The binder covers two helical stretches and the short C-terminal tail of a DUF2007 domain-containing protein from Flavobacteriales, a surface that mixes hydrophobic, polar and charged side chains.

Target: MVSNWEIIYKTNNPNDSEIVKSVLKDNGIEVVFVNKMDSMNLHLTNSAFIELHVKPNDLVKARHLITKYSL

Starting antibody Fv: VH: QVQLVQSGAEVKKPGASVKVSCKAFGYTFTDSFSHWVRQAPGQGLEWVGWILPKFGYTKYAQKFQGRVTMTRDTSISTAYMELSRLRSDDTAVYYCARETKLDDFQVIDVWGQGTMVTVSS VL: DIQMTQSPSSVSASVGDRVTIACRASQDVDIYVNWYQQRPGKAPQLLIYAASNLQSGVPSRFSGSGSGTDFTLTINSLQPEDFATYYCQQDYALPFTFGGGTKLEIK

Predicted complex (target, then binder):
């Protein structure tokens, strides 16, 4: 259930998502992984396949950590 | 006690490469970012890059991109920095340092003793 | 890159004096500035993190303040062991950058 959570990170690389998730979790931020697949349109879009979501209250801290480490 | 122990001093000619090691003691090596910072004689401190040992993921300062490689061996809690195509202005003490969580902040708190790398013809 | 401008580059002072060292960031770094002490021939040691927090084991005569772009390190009663070089460092964004250093010498 992520309906009121905020997207903080998008990637098509599972390894990058695991690194970002680990950094955020080590800093007390709960992270939800959302896989968005549309196999019929993969070659037609630049949309990321993986999204990381955080609670609104963690948004500022999460953005700062992503910026700090150039993730 | 938390400690970082680095390999010994190196003397190199221009164009060569150097690989410095940094062995971690007293903490879980895979849980912390490892940083490399250098200091030319009589000069200030310059950040070279970091590695996250759990994943082997790295970021380098732009000026070192393409010449530096940071690796690790988690089985012996050791980080490595290799700098290639050495020039005389790469002469410096190279430090490894760990980043840890202090309160809600991520801070470089413990440094190795440094490794002097001298590049001369 | 975020430039850290440190002043003065050197200070001559006596035991018991109060010394203030300034550090200015080229852009807003919030409170993400740390201070390090480096004795000759030694690695840097953390004194202050996040502008004003004293690292464990650091004497209370050291204090830090500031936010945004302007930061200070203050030593209220200099002791003989305080004669060293001091560096500010921002860890707001990569590449992490250091001030040019302030060498504190005995008068």

All structures and binding effects here are computed, not measured. Numbering is sequential along each chain. Binder residues are marked heavy or light, and unmarked residues belong to the target.

Problem. Heavy Phe55, in CDR-H2, rests against Glu18, Ile19 and Ser22 of the target. How does heavy Phe55His alter recognition?

Solution. Predicted recognition is about the same, so the starting design stays. Histidine keeps the packing with Ile19 and Ser22, loses Glu18 and adds a hydrogen bond to Ser22, perhaps an even trade.

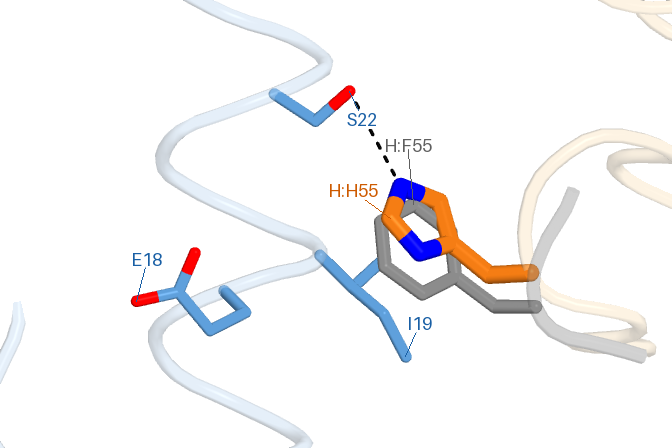
Heavy Phe55His, with the old side chain gray, the new one orange and target Glu18, Ile19 and Ser22 blue. In every panel, a dashed line is a polar contact in that particular model; the discussion ignores those that don't recur across predictions.

Problem. Heavy Gln106, in CDR-H3, hydrogen-bonds to Asn27 and, through its backbone, to Lys68. Would ordering heavy Gln106Asn give a better binder?

Solution. Yes, a better binder is predicted, and the edit is carried forward. Asparagine keeps both bonds, and heavy Glu99 gains a salt bridge with Lys68. The shorter amide may make the same bonds while giving up less flexibility.

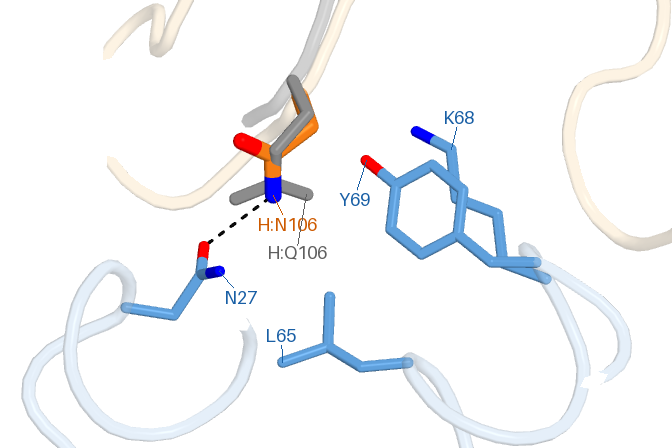
Heavy Gln106Asn with target Asn27, Leu65, Lys68 and Tyr69.

Problem. Light Ala93, in CDR-L3, only grazes Thr67 and Lys68. Is light Ala93Glu positive, negative or null for affinity?

Solution. Null, by prediction, and the edit is not kept. Glutamate stays just as peripheral. Heavy Tyr57 picks up Leu71, while heavy Glu99 loses its salt bridge, which suggests that this bridge is not essential.

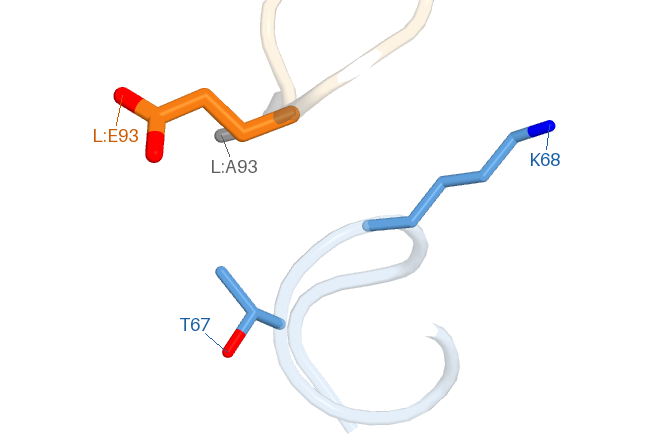
Light Ala93Glu with target Thr67 and Lys68.

Problem. Heavy Ser34, in CDR-H1, has no lasting contact with the target, and heavy Val107, in CDR-H3, just brushes Lys68. Does heavy Ser34Leu/Val107Ile deserve priority?

Solution. Yes, predicted binding rises, and both edits are kept. Neither new residue holds the target, though heavy Lys101 gains a hydrogen bond to Asn27 and heavy Glu99 loses its salt bridge. The larger hydrophobic side chains might support the loops from within, but the contacts do not settle the cause.

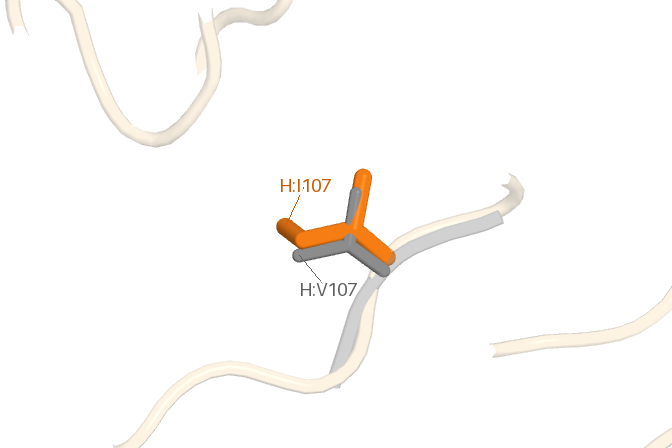
Heavy Val107Ile, with no target residue near enough to draw.

Problem. Light Ala93 still lies at the fringe of Thr67 and Lys68. Is the light Ala93Gly variant an improvement?

Solution. No, modelled binding is neither better nor worse, and alanine stays. Glycine makes the same faint contact, so this side chain probably contributes little.

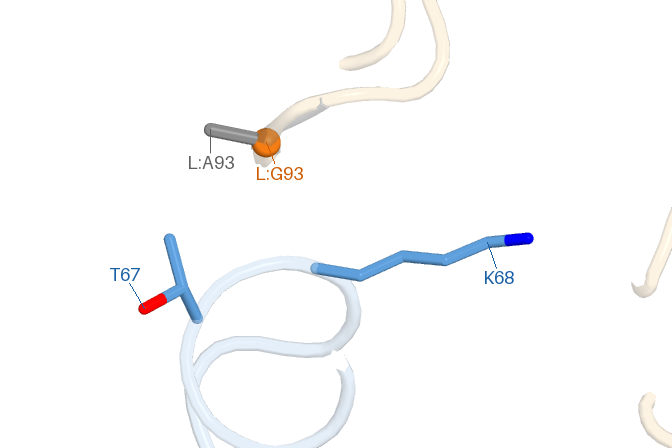
Light Ala93Gly with target Thr67 and Lys68.

Problem. Heavy Phe55 covers Glu18, Ile19 and Ser22, and heavy Asn106 bonds to Asn27 and Lys68. How does heavy Phe55Arg/Asn106Ile bind compared with the best design so far?

Solution. It is predicted to bind far more weakly and is dropped. Arginine scarcely reaches Glu18, and isoleucine keeps only the backbone bond to Lys68. Heavy Lys101 also loses Asn27, and heavy Asp104 loses a salt bridge with Lys61. Lost ring packing and lost polar bonds could both matter, despite new contacts from CDR-L3.

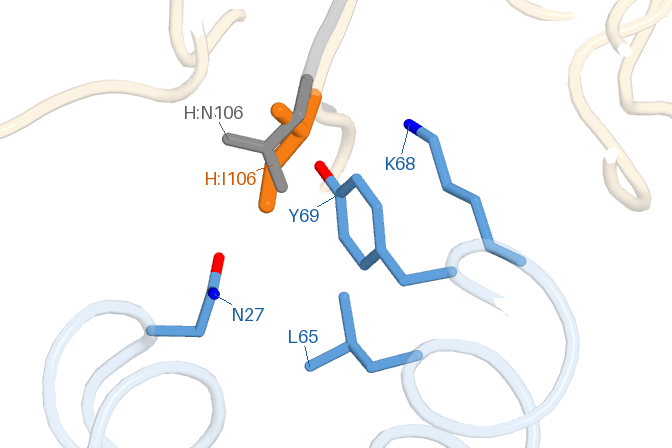
Heavy Asn106Ile with target Asn27, Leu65, Lys68 and Tyr69.

Problem. Heavy Asn106 links Asn27 and Lys68, while light Tyr32, in CDR-L1, lies against His64. How does heavy Asn106Glu/light Tyr32Arg alter recognition?

Solution. Predicted recognition worsens sharply, and neither edit is kept. Glutamate loses Asn27 but bonds to His64, packs against Leu65 and Tyr69, and adds a salt bridge with Lys68. Arginine both touches and hydrogen-bonds to His64. These richer contacts do not explain the fall, though stripping water from the new charges may cost more than they return.

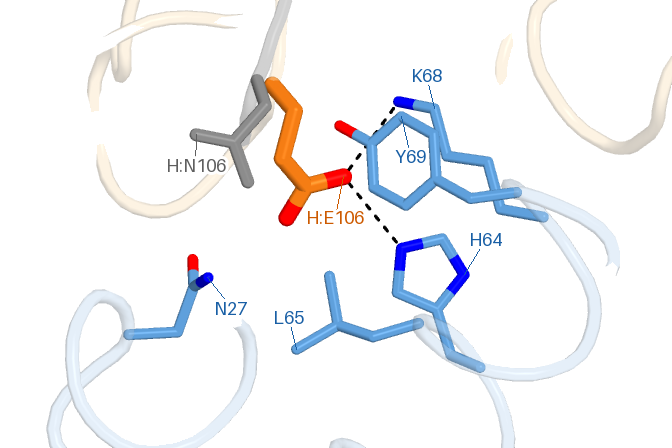
Heavy Asn106Glu with target Asn27, His64, Leu65, Lys68 and Tyr69.

Problem. Heavy Tyr57, in CDR-H2, leans on Ile19. Heavy Glu99, in CDR-H3, packs against Tyr69 and hydrogen-bonds to it. Would ordering heavy Tyr57Phe/Glu99Tyr give a better binder?

Solution. No, a far worse binder is predicted, and it is set aside. Its bound position is too uncertain for contacts to be read. A bulky ring at heavy position 99 might crowd Tyr69, but that is conjecture.

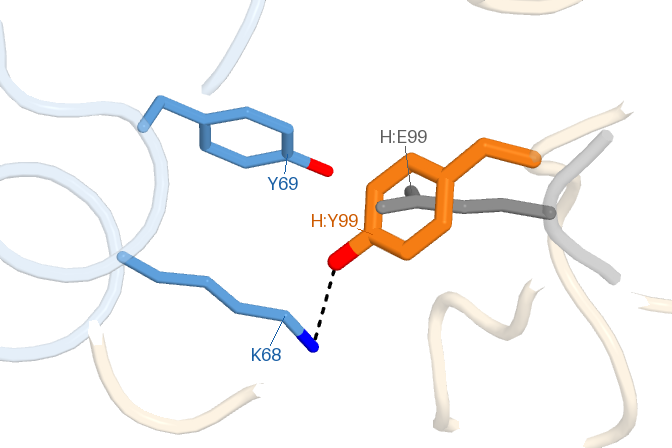
Heavy Glu99Tyr with target Lys68 and Tyr69.

Problem. Heavy Glu99 holds Tyr69, and light Tyr32 touches His64. Is heavy Glu99Asn/light Tyr32Phe positive, negative or null for affinity?

Solution. Strongly negative, as computed, so the variant is dropped. Asparagine still bonds to Tyr69 but no longer packs against it, phenylalanine keeps His64, and heavy Lys101 loses Asn27. Glutamate's reach or charge may matter, although the missing tyrosine hydroxyl could also contribute.

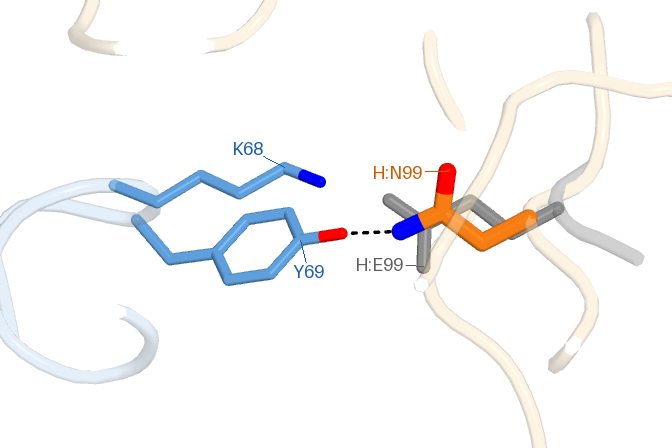
Heavy Glu99Asn with target Lys68 and Tyr69.

Problem. Heavy Glu99 engages Tyr69, while light Tyr92, in CDR-L3, now only skims Thr67 and Lys68. Does heavy Glu99Gly/light Tyr92Ser deserve priority?

Solution. No, predicted binding falls steeply, and both edits are left out. Glycine lets go of the target, and serine hardly meets Lys68. Among other shifts, heavy Lys101 loses Asn27 and heavy Asp31 nears the like-charged Asp26. Losing the hold on Tyr69 is a plausible cause, though not an isolated one.

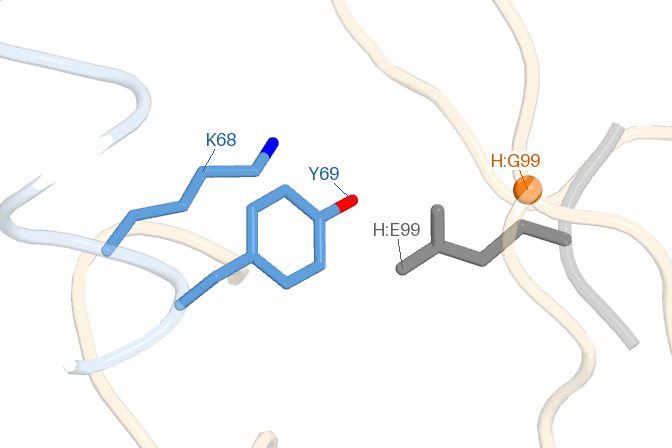
Heavy Glu99Gly with target Lys68 and Tyr69.

Problem. Heavy Phe55 sits on Glu18, Ile19 and Ser22, and heavy Asn106 bonds to Asn27 and Lys68. Is heavy Phe55His/Asn106Thr an improvement?

Solution. No, it is a large predicted regression and is not kept. Histidine repeats its earlier contacts. Threonine bonds to Lys68 and Tyr69 but not Asn27, while heavy Lys101 loses Asn27 and heavy Asp104 loses Lys61. Since histidine alone is neutral in the starting design, threonine is the likelier cause.

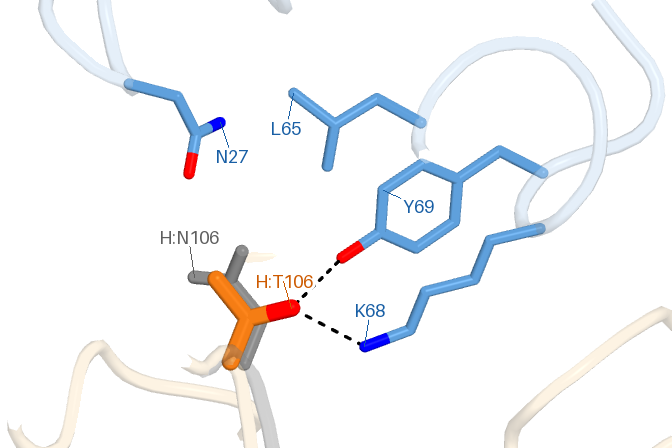
Heavy Asn106Thr with target Asn27, Leu65, Lys68 and Tyr69.

Problem. Heavy Tyr57 contacts Ile19, and light Tyr32 contacts His64. How does heavy Tyr57Arg/light Tyr32Asn bind compared with the best design so far?

Solution. It is expected to bind about equally and is not adopted. Arginine keeps Ile19 and adds a salt bridge with Asp16, while asparagine nearly loses His64. A gain at one site may cancel a loss at the other.

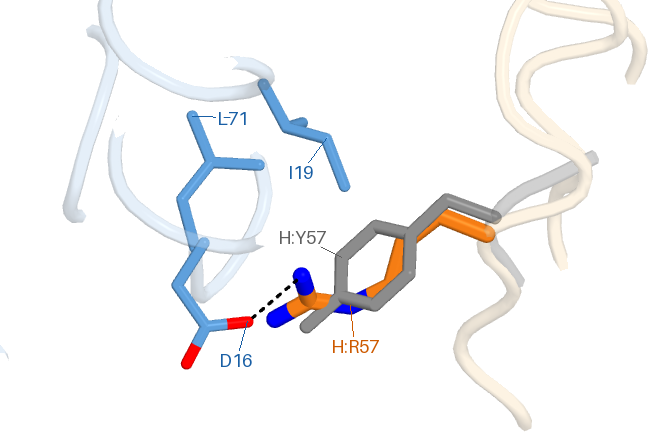
Heavy Tyr57Arg with target Asp16, Ile19 and Leu71.

Problem. Heavy Phe33, in CDR-H1, spans Val23 and Tyr69, and heavy Asp104, in CDR-H3, pairs with Lys61. How does heavy Phe33Val/Asp104Tyr alter recognition?

Solution. Modelled recognition worsens, and the edits are dropped. Valine keeps Tyr69 but misses Val23, and tyrosine replaces the salt bridge with a glancing touch. Either loss may outweigh a new bridge between heavy Lys54 and Asp26.

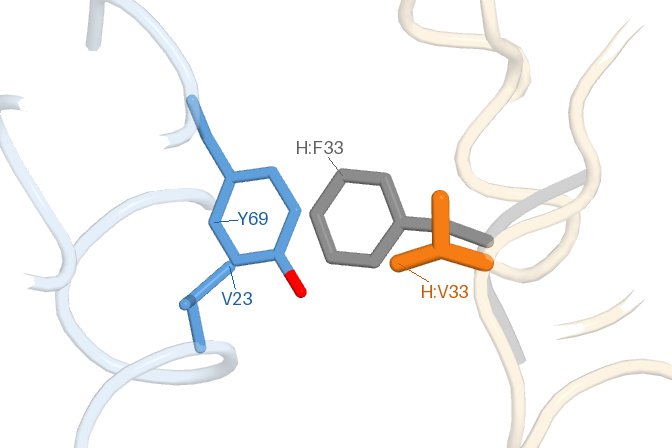
Heavy Phe33Val with target Val23 and Tyr69.

Problem. Heavy Tyr57 rests on Ile19, and light Tyr32 on His64. Would ordering heavy Tyr57Lys/light Tyr32Trp give a better binder?

Solution. Yes, a better binder is predicted, and both edits are carried forward. Lysine keeps Ile19 and forms a salt bridge with Asp16, while tryptophan packs against His64. Heavy Trp50 gains a bond to the Tyr69 backbone, and heavy Lys101 loses Asn27. Unlike the arginine and asparagine pair, this one reaches Asp16 while keeping a ring on His64, which may explain the gain.

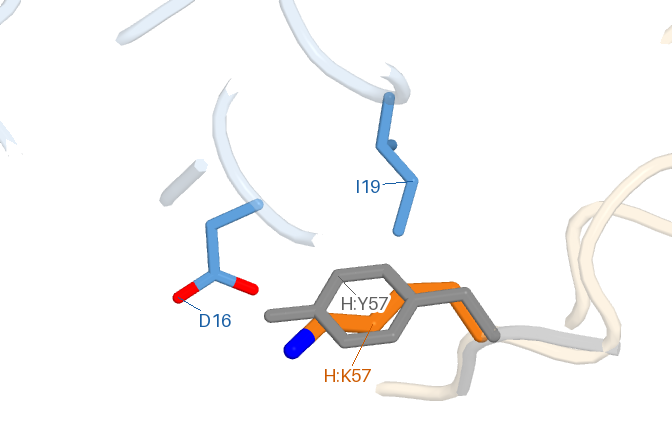
Heavy Tyr57Lys with target Asp16 and Ile19.

Problem. Heavy Phe55 still covers Glu18, Ile19 and Ser22, and heavy Asn106 still bonds to Asn27 and Lys68. Is heavy Phe55Gly/Asn106Arg positive, negative or null for affinity?

Solution. Strongly negative, by prediction, and neither edit is kept. Glycine loses the ring's contacts. Arginine retains both bonds and adds one to the Asp26 backbone, which heavy Lys101 gives up. The bare patch around Ile19, a bulky positive charge near Lys68, or both may be responsible.

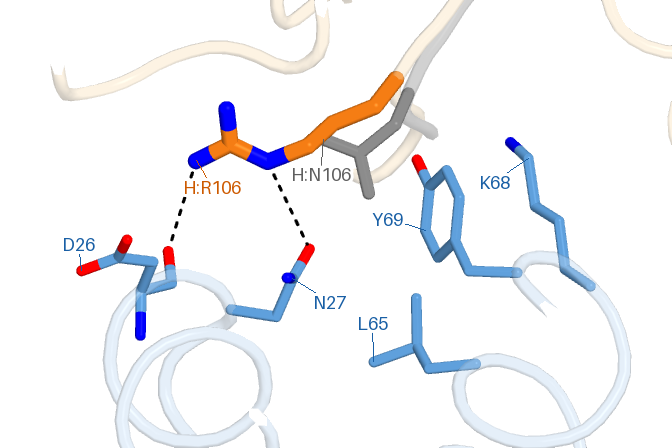
Heavy Asn106Arg with target Asp26, Asn27, Leu65, Lys68 and Tyr69.

The best design overall carries heavy Ser34Leu/Tyr57Lys/Gln106Asn/Val107Ile and light Tyr32Trp. It is predicted to bind far better than the start, and its interface is modelled with confidence.

Final design: VH: QVQLVQSGAEVKKPGASVKVSCKAFGYTFTDSFLHWVRQAPGQGLEWVGWILPKFGKTKYAQKFQGRVTMTRDTSISTAYMELSRLRSDDTAVYYCARETKLDDFNIIDVWGQGTMVTVSS VL: DIQMTQSPSSVSASVGDRVTIACRASQDVDIWVNWYQQRPGKAPQLLIYAASNLQSGVPSRFSGSGSGTDFTLTINSLQPEDFATYYCQQDYALPFTFGGGTKLEIK

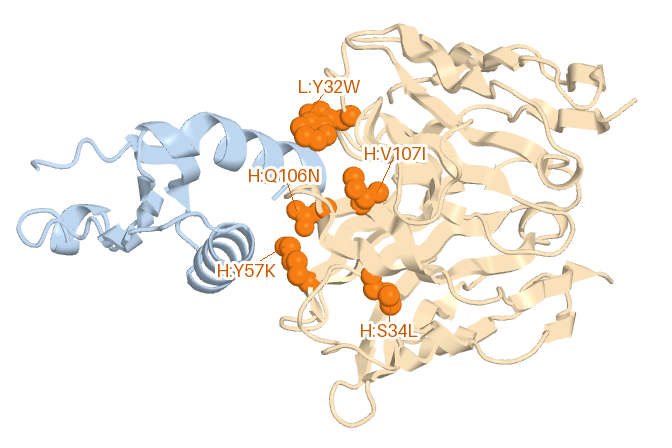
The final complex, with the target pale blue, the binder pale orange and the side chains that differ from the start as orange spheres.

The predictions favor a binder that surrounds the target's Lys68 and Tyr69. Light Asp91 pairs with the lysine and light Phe96 packs against it, while heavy Phe33, heavy Trp50, heavy Glu99 and light Leu94 meet the tyrosine. They favor glutamate at heavy position 99, though it is only ever replaced alongside another edit, and a short neutral amide at heavy position 106 to bond with Asn27.

Around this center, the preferred combination is a ring at heavy position 55 over Ile19 and Ser22, a long positive side chain at heavy position 57 toward Asp16, and a large aromatic at light position 32 on His64. Heavy Leu34 and heavy Ile107 are favored as a pair despite making no steady contact, while light position 93 tolerates both substitutions tried. The changes to avoid are those found in variants with weaker predicted binding: replacing heavy Glu99 or heavy Asn106, even for extra contacts, removing the ring at heavy position 55, or giving up heavy Phe33 and heavy Asp104 together.